A minibinder against a Sphaerotilus pyridoxamine 5'-phosphate oxidase N-terminal domain-containing protein

The starting design was a 66-residue helical minibinder that lay with its first helix along this Sphaerotilus protein. All structures here were models, and any gain, loss or retention of binding was calculated, not measured.

Target sequence: MAPLTSSDAFSATPSLPLSRLDGELLTMLCARSTAALGTLTDSGEVSLSMVPYAIDTASGTFVILISGLAAHTRQLQAHPRASLLVCDSEDQADNVHALARVSLDVEADWPIVDSEDAQAASATYLARHPAAELLTQLPDFRWVRLRPLQARHVAGFGAARTLDQSRLSALIQNNPDQRRWI

Starting design: MSSEDLLKEVEENKSEISKMKVDVFTKMAKESKSKSFKDMVKELVKAKDKESLPKLMEKLVETLGF

Co-folded model of the target and the binder:
């Protein structure tokens, strides 16, 4: 197998066969639009907040829009390693102990204001959350990319697995139509 | 601008930024069907010219997913 070059690896990532569990994960991420965000306080304690998200399939990152007035913004700046938890709706599950969910270890990356990277993050987020468009006029709002490092996926009873960074990146980047398991 | 520069600028201009947020939230409230959001914005408008606005805005931002 020919090795991928470092500069082209993400644009040329080989397509991997989708398992049923991979399809279920992508379907859940597409159907949901909010996550619990886990950050560290200045004293090192765990803090939780809720963020709407969008997924940028070109970069394999989650995009969030956060305010300089919010505590999680300062926390994420001070400690860029964070966690996301996305759960399926309880209304769709008869047994909450097997509720489908994914927890992700992530690292925050801050697109430079007015850069092409920030414009791409903006387009991704607003396509999913158009009601947020006016917030982009506020000087304290920033785009943040949360780059997945590892995920623990529970699809149901007996269906737990870990996806490493390369597998998770390939899964997201090779499947831009996030509705494939409808 | 770095994320460290963001937090410094926000702190130095907190009152002005809070006033801008009231204006933006007011525009959003006109198009919203959420009664609780509209009620929140009404409280912000009442406080817009008061010295308490920045603290009120911080507390209310905590209730939003931003």

The binder's first helix ran from the target's Gln77 and Trp110, past Leu69, Pro139 and Asp140, to a hydrophobic patch of Leu134, Leu135 and Leu138. Its third helix touched the target's Leu69 and Ala70, and its terminal Phe66 nestled among the target's Leu65, Leu135 and Phe141. Each trial was compared with the parent, the best design so far. Substitutions below are in the binder, and the residues they contact are the target's.

Trial 1 put leucine in place of Lys27, which grazed Leu134 and Gln137, and histidine in place of Phe66. Computed binding went down. Leu27 packed on Leu134, while His66 kept the old contacts and added hydrogen bonds to the backbones of Leu65 and Ser67. A polar ring may suit this greasy pocket less well.

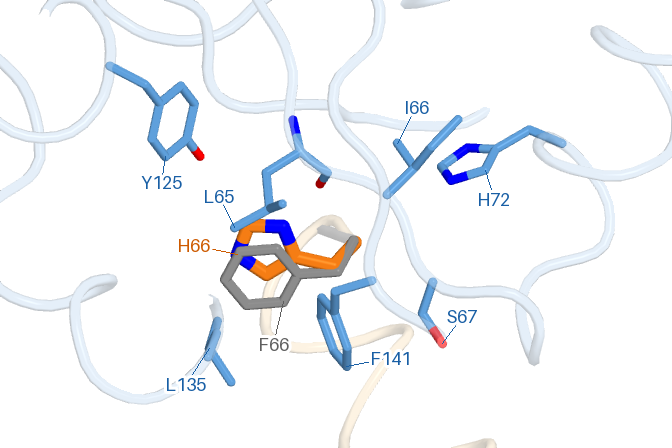
Histidine in place of Phe66 near the target's Leu65, Leu135 and Phe141, with the old side chain gray, the new one orange and target residues blue. The close-ups each come from a single predicted structure, whose polar contacts are dashed; only those that persist from model to model count as bonds in the text.

Trial 2 had arginine in place of Lys14, which lay against Leu69, and tryptophan in place of Met20, which touched Pro139. The variant underperformed in silico. Trp20 reached both Leu138 and Pro139, but Arg14 found no steady partner, so the extra ring surface apparently did not cover the pair's costs.

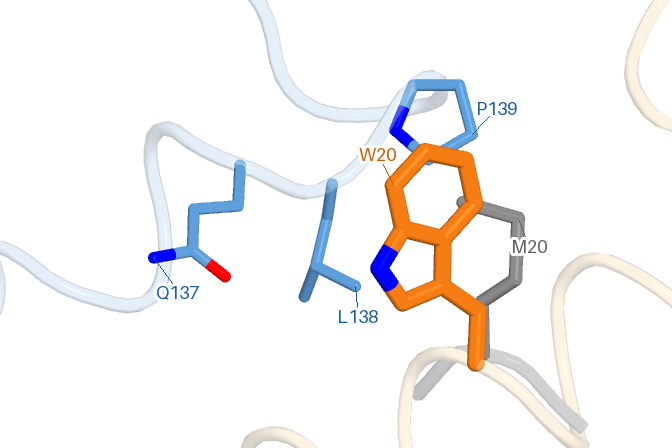
Tryptophan in place of Met20, with the target's Gln137, Leu138 and Pro139.

Trial 3 used glutamate in place of Met1, only just in reach of Ile112 and Arg142, and leucine in place of Val24, which sat against Leu134, Leu135 and Leu138. The modelled interaction got much weaker, and the binder could not be placed reliably. A longer side chain may have crowded the leucine patch, though neither substitution was tested alone.

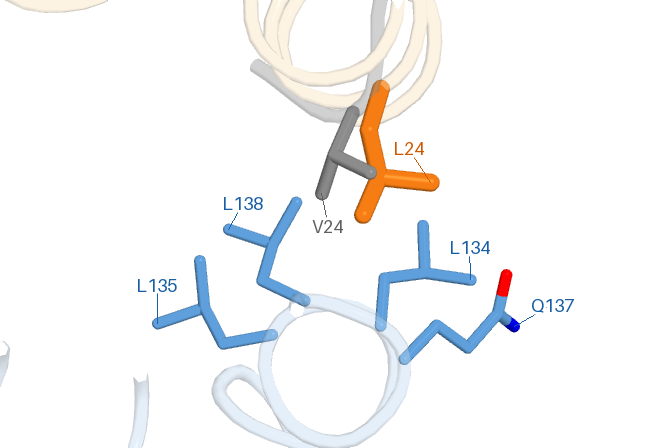
Leucine in place of Val24, with the target's Leu134, Leu135 and Leu138.

Trial 4 combined arginine in place of Lys14, the neighbor of Leu69, with aspartate in place of Phe25, which packed on Leu135. Computed binding fell sharply, leaving no trustworthy pose. Since Arg14 had allowed a pose in trial 2, the likelier cause was a charge pressed against a hydrophobic surface at position 25.

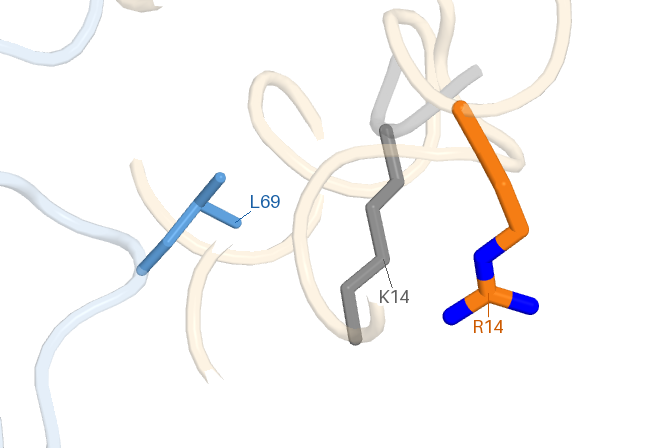
Arginine in place of Lys14 near the target's Leu69, with the variant laid onto the parent's pose.

Trial 5 placed phenylalanine in place of Met20, beside Pro139, and methionine in place of Phe66, in the pocket lined by Leu65, Leu135 and Phe141. It underperformed badly in silico, with an uncertain pose. Flexible methionine may fill that pocket less well than a ring, but the cost could also have come from position 20.

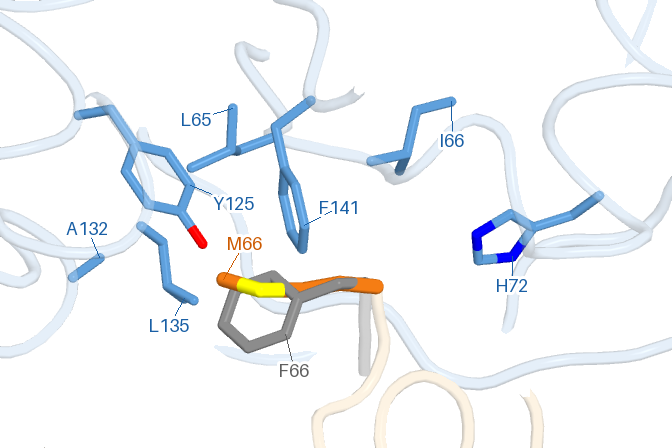
Methionine in place of Phe66, with the target's Leu65, Leu135 and Phe141.

Trial 6 introduced leucine in place of both Ser3 and Lys14. The serine had touched Trp110 and hydrogen-bonded to Gln77 through its backbone, and the lysine had touched Leu69. The modelled interaction weakened greatly and no dependable pose emerged. These partly exposed sites may prefer polar side chains.

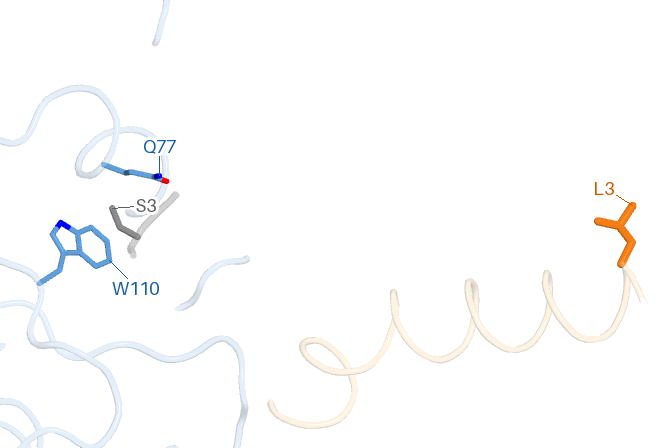
Leucine in place of Ser3 near the target's Gln77 and Trp110, with the variant laid onto the parent's pose.

Trial 7 put glycine in place of Leu6, which packed on Asp140 and Arg142, and in place of Glu58, which brushed Leu69. Computed binding dropped. Gly6 made no steady contact, Gly58 still only brushed Leu69, and the binder's Ser3 let go of the target. Glycine removes packing surface and tends to loosen helices, and either effect could have contributed.

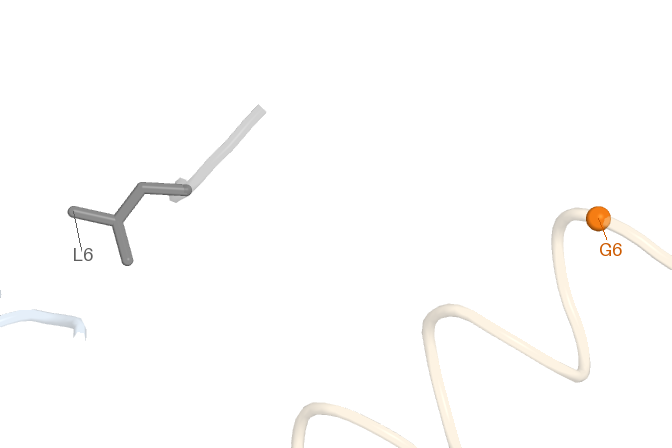
Glycine in place of Leu6, with the parent laid onto the new pose and no target residue near enough to draw.

Trial 8 had methionine in place of Leu7, which rested on Arg74 and Gln77, and glutamine in place of Gly65, which skimmed Met50, Val51, Pro52 and Leu65. The pair underperformed in silico, and its placement was unreliable. The binder's tail may need glycine's small size or flexibility, although no new contacts could confirm this.

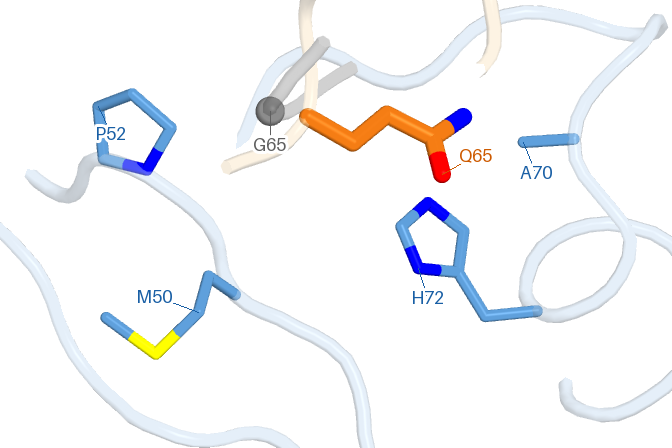
Glutamine in place of Gly65, with the target's Met50, Pro52, Ala70 and His72.

Trial 9 paired phenylalanine in place of Leu7, by Arg74 and Gln77, with histidine in place of Phe66, by Leu65, Leu135 and Phe141. The modelled interaction got weaker. Phe7 packed on Gly68, Thr73 and Gln77 but not Arg74, and His66 repeated its earlier contacts. Two losses with His66 suggested, without proving, that its hydrogen bonds were a poor trade for hydrophobicity.

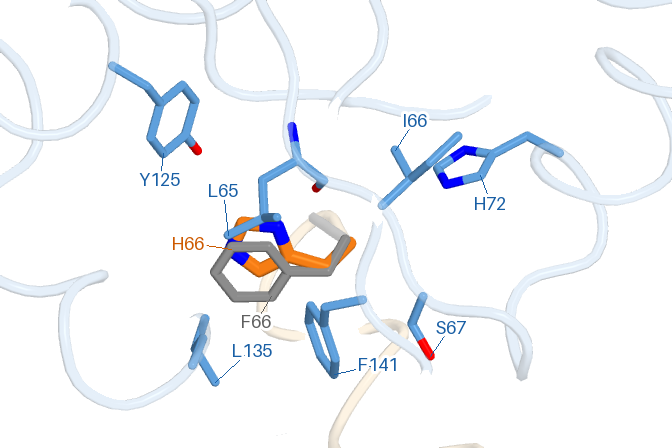
Histidine in place of Phe66, with the target's Leu65, Ser67, His72 and Phe141.

Trial 10 used valine in place of Ile17, which touched Pro139 and Asp140, and glutamine in place of Lys21, which packed on Leu69 and Leu138 and formed a salt bridge with Asp140. Computed binding declined. Val17 kept its partners, while Gln21 left Leu69, stayed on Leu138 and hydrogen-bonded to Asp140. The contacts did not single out a cause.

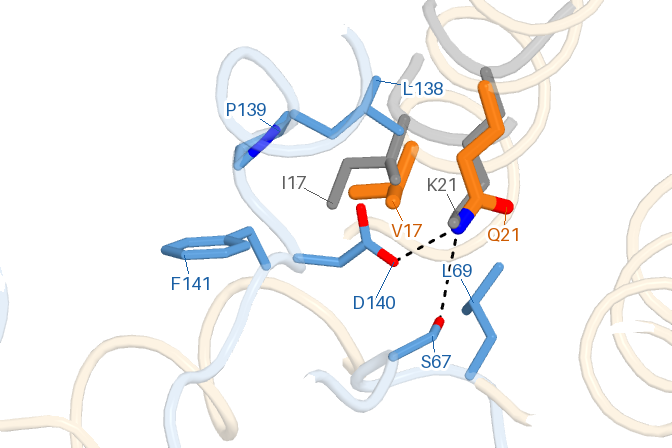
Glutamine in place of Lys21 and valine in place of Ile17, with the target's Leu69, Leu138, Pro139 and Asp140.

Trial 11 brought aspartate in place of Glu4, which touched Gln77, and leucine in place of the pocket-filling Phe66. This variant underperformed in silico. The shorter Asp4 lost its contact, and the binder's Ser3 came away too. Leu66 retained the pocket contacts, though it may have filled the space less completely.

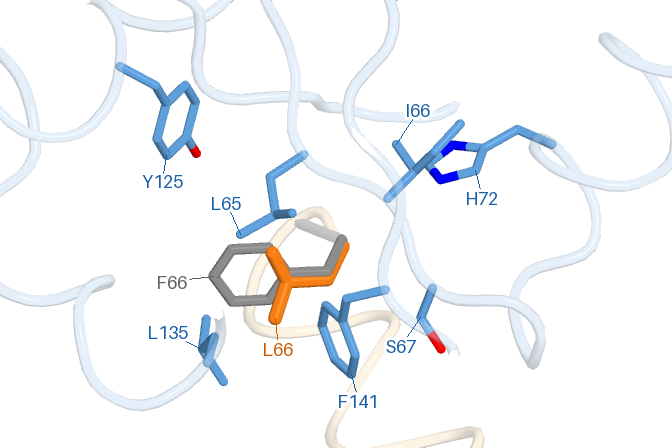
Leucine in place of Phe66, with the target's Leu65, Leu135 and Phe141.

Trial 12 put glutamate in place of Lys14, against Leu69, and tyrosine in place of Phe25, against Leu135. The result was a weaker modelled interaction. Tyr25 held on to Leu135, whereas Glu14 had no steady contact and the binder's Ser3 disengaged. A negative charge in the stretch of helix facing the target's Asp140 may have been unfavorable.

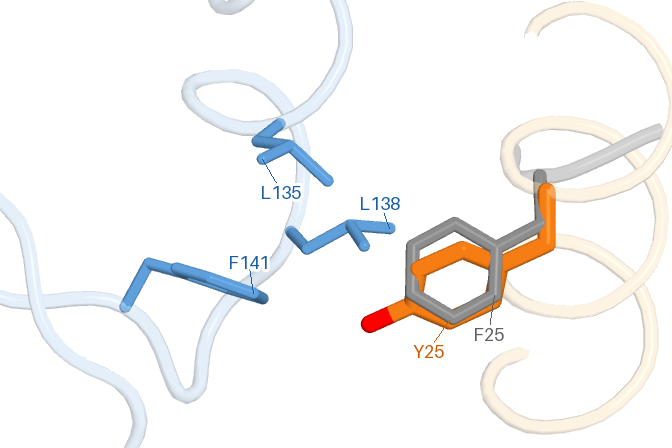
Tyrosine in place of Phe25, with the target's Leu135, Leu138 and Phe141.

Trial 13 had threonine in place of Ser3, by Gln77 and Trp110, and glutamine in place of Met28, which covered Leu134 and Leu135. Computed binding went down steeply, and the pose became uncertain. A polar amide on the leucine patch was a plausible cause, though branching at position 3 could also have mattered.

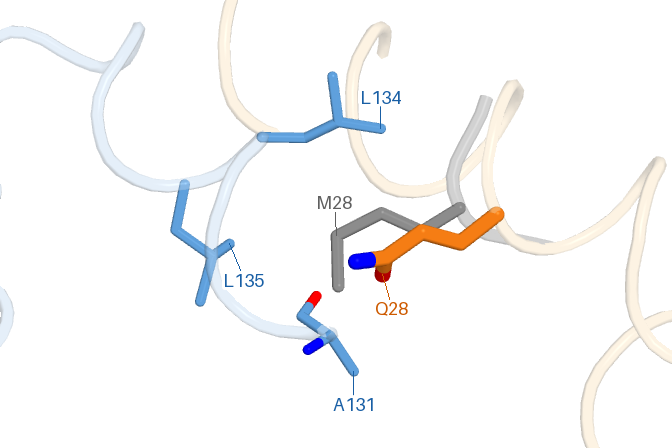
Glutamine in place of Met28 near the target's Ala131, Leu134 and Leu135, with the variant laid onto the parent's pose.

Trial 14 combined serine in place of Leu7, on Arg74 and Gln77, with tyrosine in place of Ile17, on Pro139 and Asp140. It underperformed in silico. Ser7 was probably too short to reach the target, and Tyr17 kept only Pro139, so both sites gave up contact.

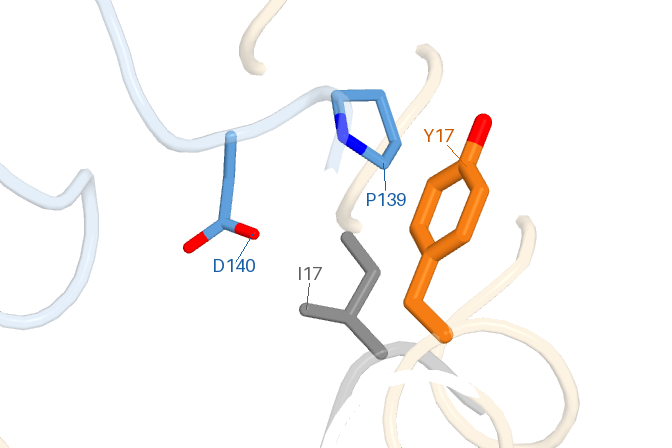
Tyrosine in place of Ile17, with the target's Pro139 and Asp140.

Trial 15 used glutamate in place of Leu6, next to Asp140 and Arg142, and tryptophan in place of Phe25, next to Leu135. The modelled interaction weakened. Trp25 reached Phe141 as well as Leu135, but Glu6 made no steady contact. As with glycine in trial 7, the binder's Ser3 also detached, suggesting that Leu6 helped seat this end of the helix.

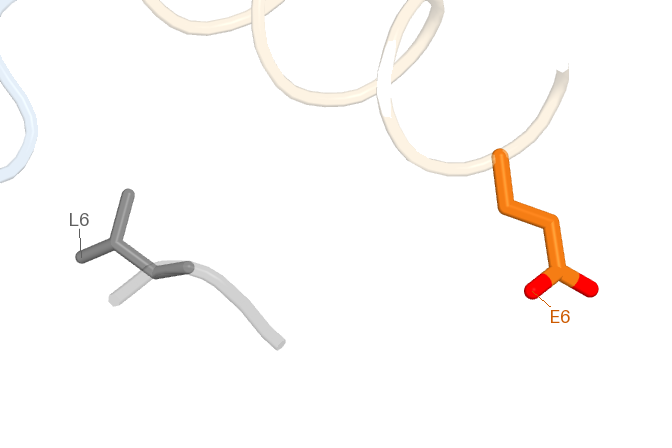
Glutamate in place of Leu6, with the parent laid onto the new pose and no target residue near enough to draw.

Trial 16 put serine in place of Lys21, which touched Leu69 and Leu138 and paired with Asp140, and tyrosine in place of Phe25, on Leu135. Computed binding went up, and this variant became the parent. Ser21 touched only Leu138 and Tyr25 stayed on Leu135, while the binder's Val61 and Phe66 gained contact with the target's Ser67. Those gains also appeared in losing variants, so the contacts did not explain the improvement. The salt bridge was evidently dispensable here, and a small residue may have eased the fit.

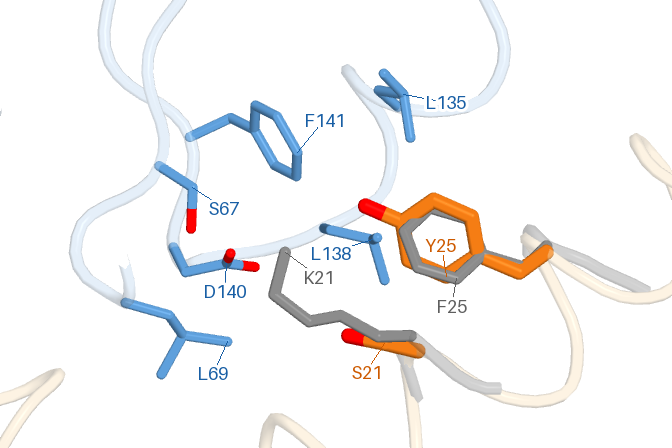
Serine in place of Lys21 and tyrosine in place of Phe25, with the target's Leu69, Leu135, Leu138 and Asp140.

Trial 17 had asparagine in place of Ser3, which now touched only Trp110, and phenylalanine in place of Glu9, which had no steady partner. The pair outperformed the parent in silico and was carried forward. Asn3 kept Trp110, restored the backbone hydrogen bond to Gln77, and hydrogen-bonded to Arg142 and the backbone of Pro111. Phe9 packed on Pro139. An amide among polar groups and a ring against proline could each have helped.

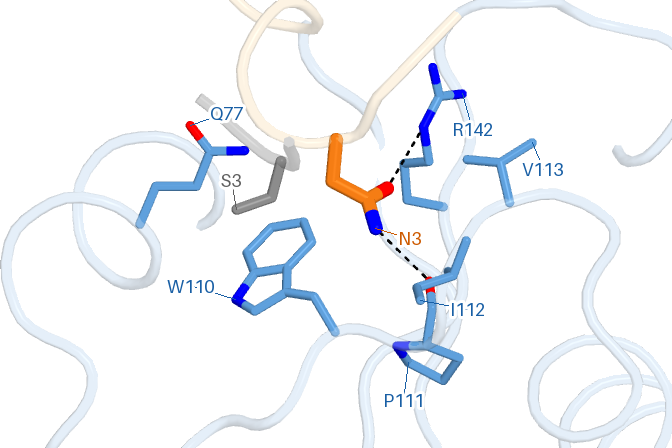
Asparagine in place of Ser3, with the target's Gln77, Trp110, Pro111 and Arg142.

Trial 18 introduced glutamine in place of Leu7, on Arg74 and Gln77, and isoleucine in place of Glu58, which now packed on Leu69. The modelled interaction got stronger, and both substitutions were kept. Gln7 stayed on Arg74 and hydrogen-bonded to Gln77, while Ile58 gave Leu69 a hydrophobic partner. The binder's Glu62 also reached Ala70 and the backbone of Ala71, though its Lys14 left Leu69. Both new side chains probably matched their surroundings better.

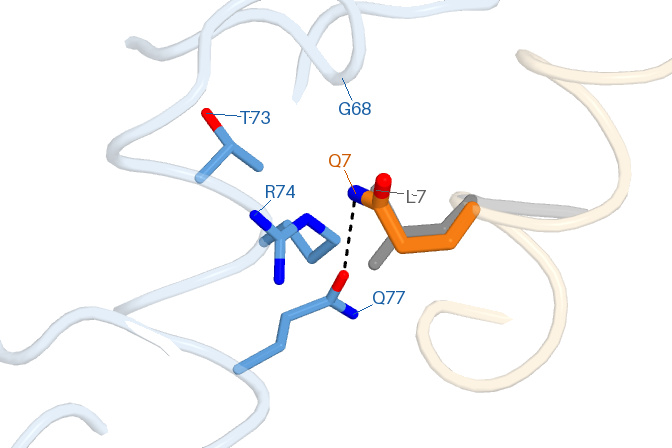
Glutamine in place of Leu7, with the target's Thr73, Arg74 and Gln77.

That variant was the best overall, carrying Asn3, Gln7, Phe9, Ser21, Tyr25 and Ile58. Its predicted interface was confident, and it far outperformed the start in silico.

Final design: MSNEDLQKFVEENKSEISKMSVDVYTKMAKESKSKSFKDMVKELVKAKDKESLPKLMIKLVETLGF

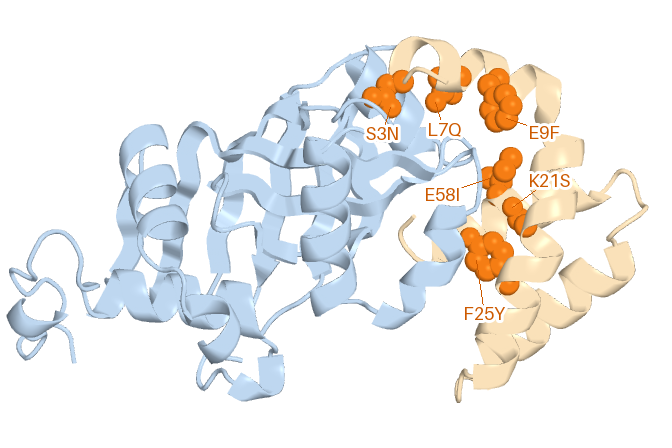
The final complex, with the target pale blue, the binder pale orange and the side chains that differ from the start as orange spheres.

The predictions favored a binder with a polar end and a hydrophobic body, although paired substitutions left each position's share uncertain. Amides at binder positions 3 and 7 suited the target's Gln77 and its surroundings, with Leu6 packing beside them. Phe9, Ile17 and Met20 covered the target's loop from Leu138 to Asp140, and a small serine served at position 21. The target's leucine patch was best met by Val24, an aromatic at 25 and Met28, its Leu69 by Val10 and Ile58, and its pocket at Leu65 and Phe141 by Phe66. The models argued against charged or amide side chains at 25 and 28, extra bulk at 24 or 65, glycine or glutamate at 6, and replacing the terminal phenylalanine.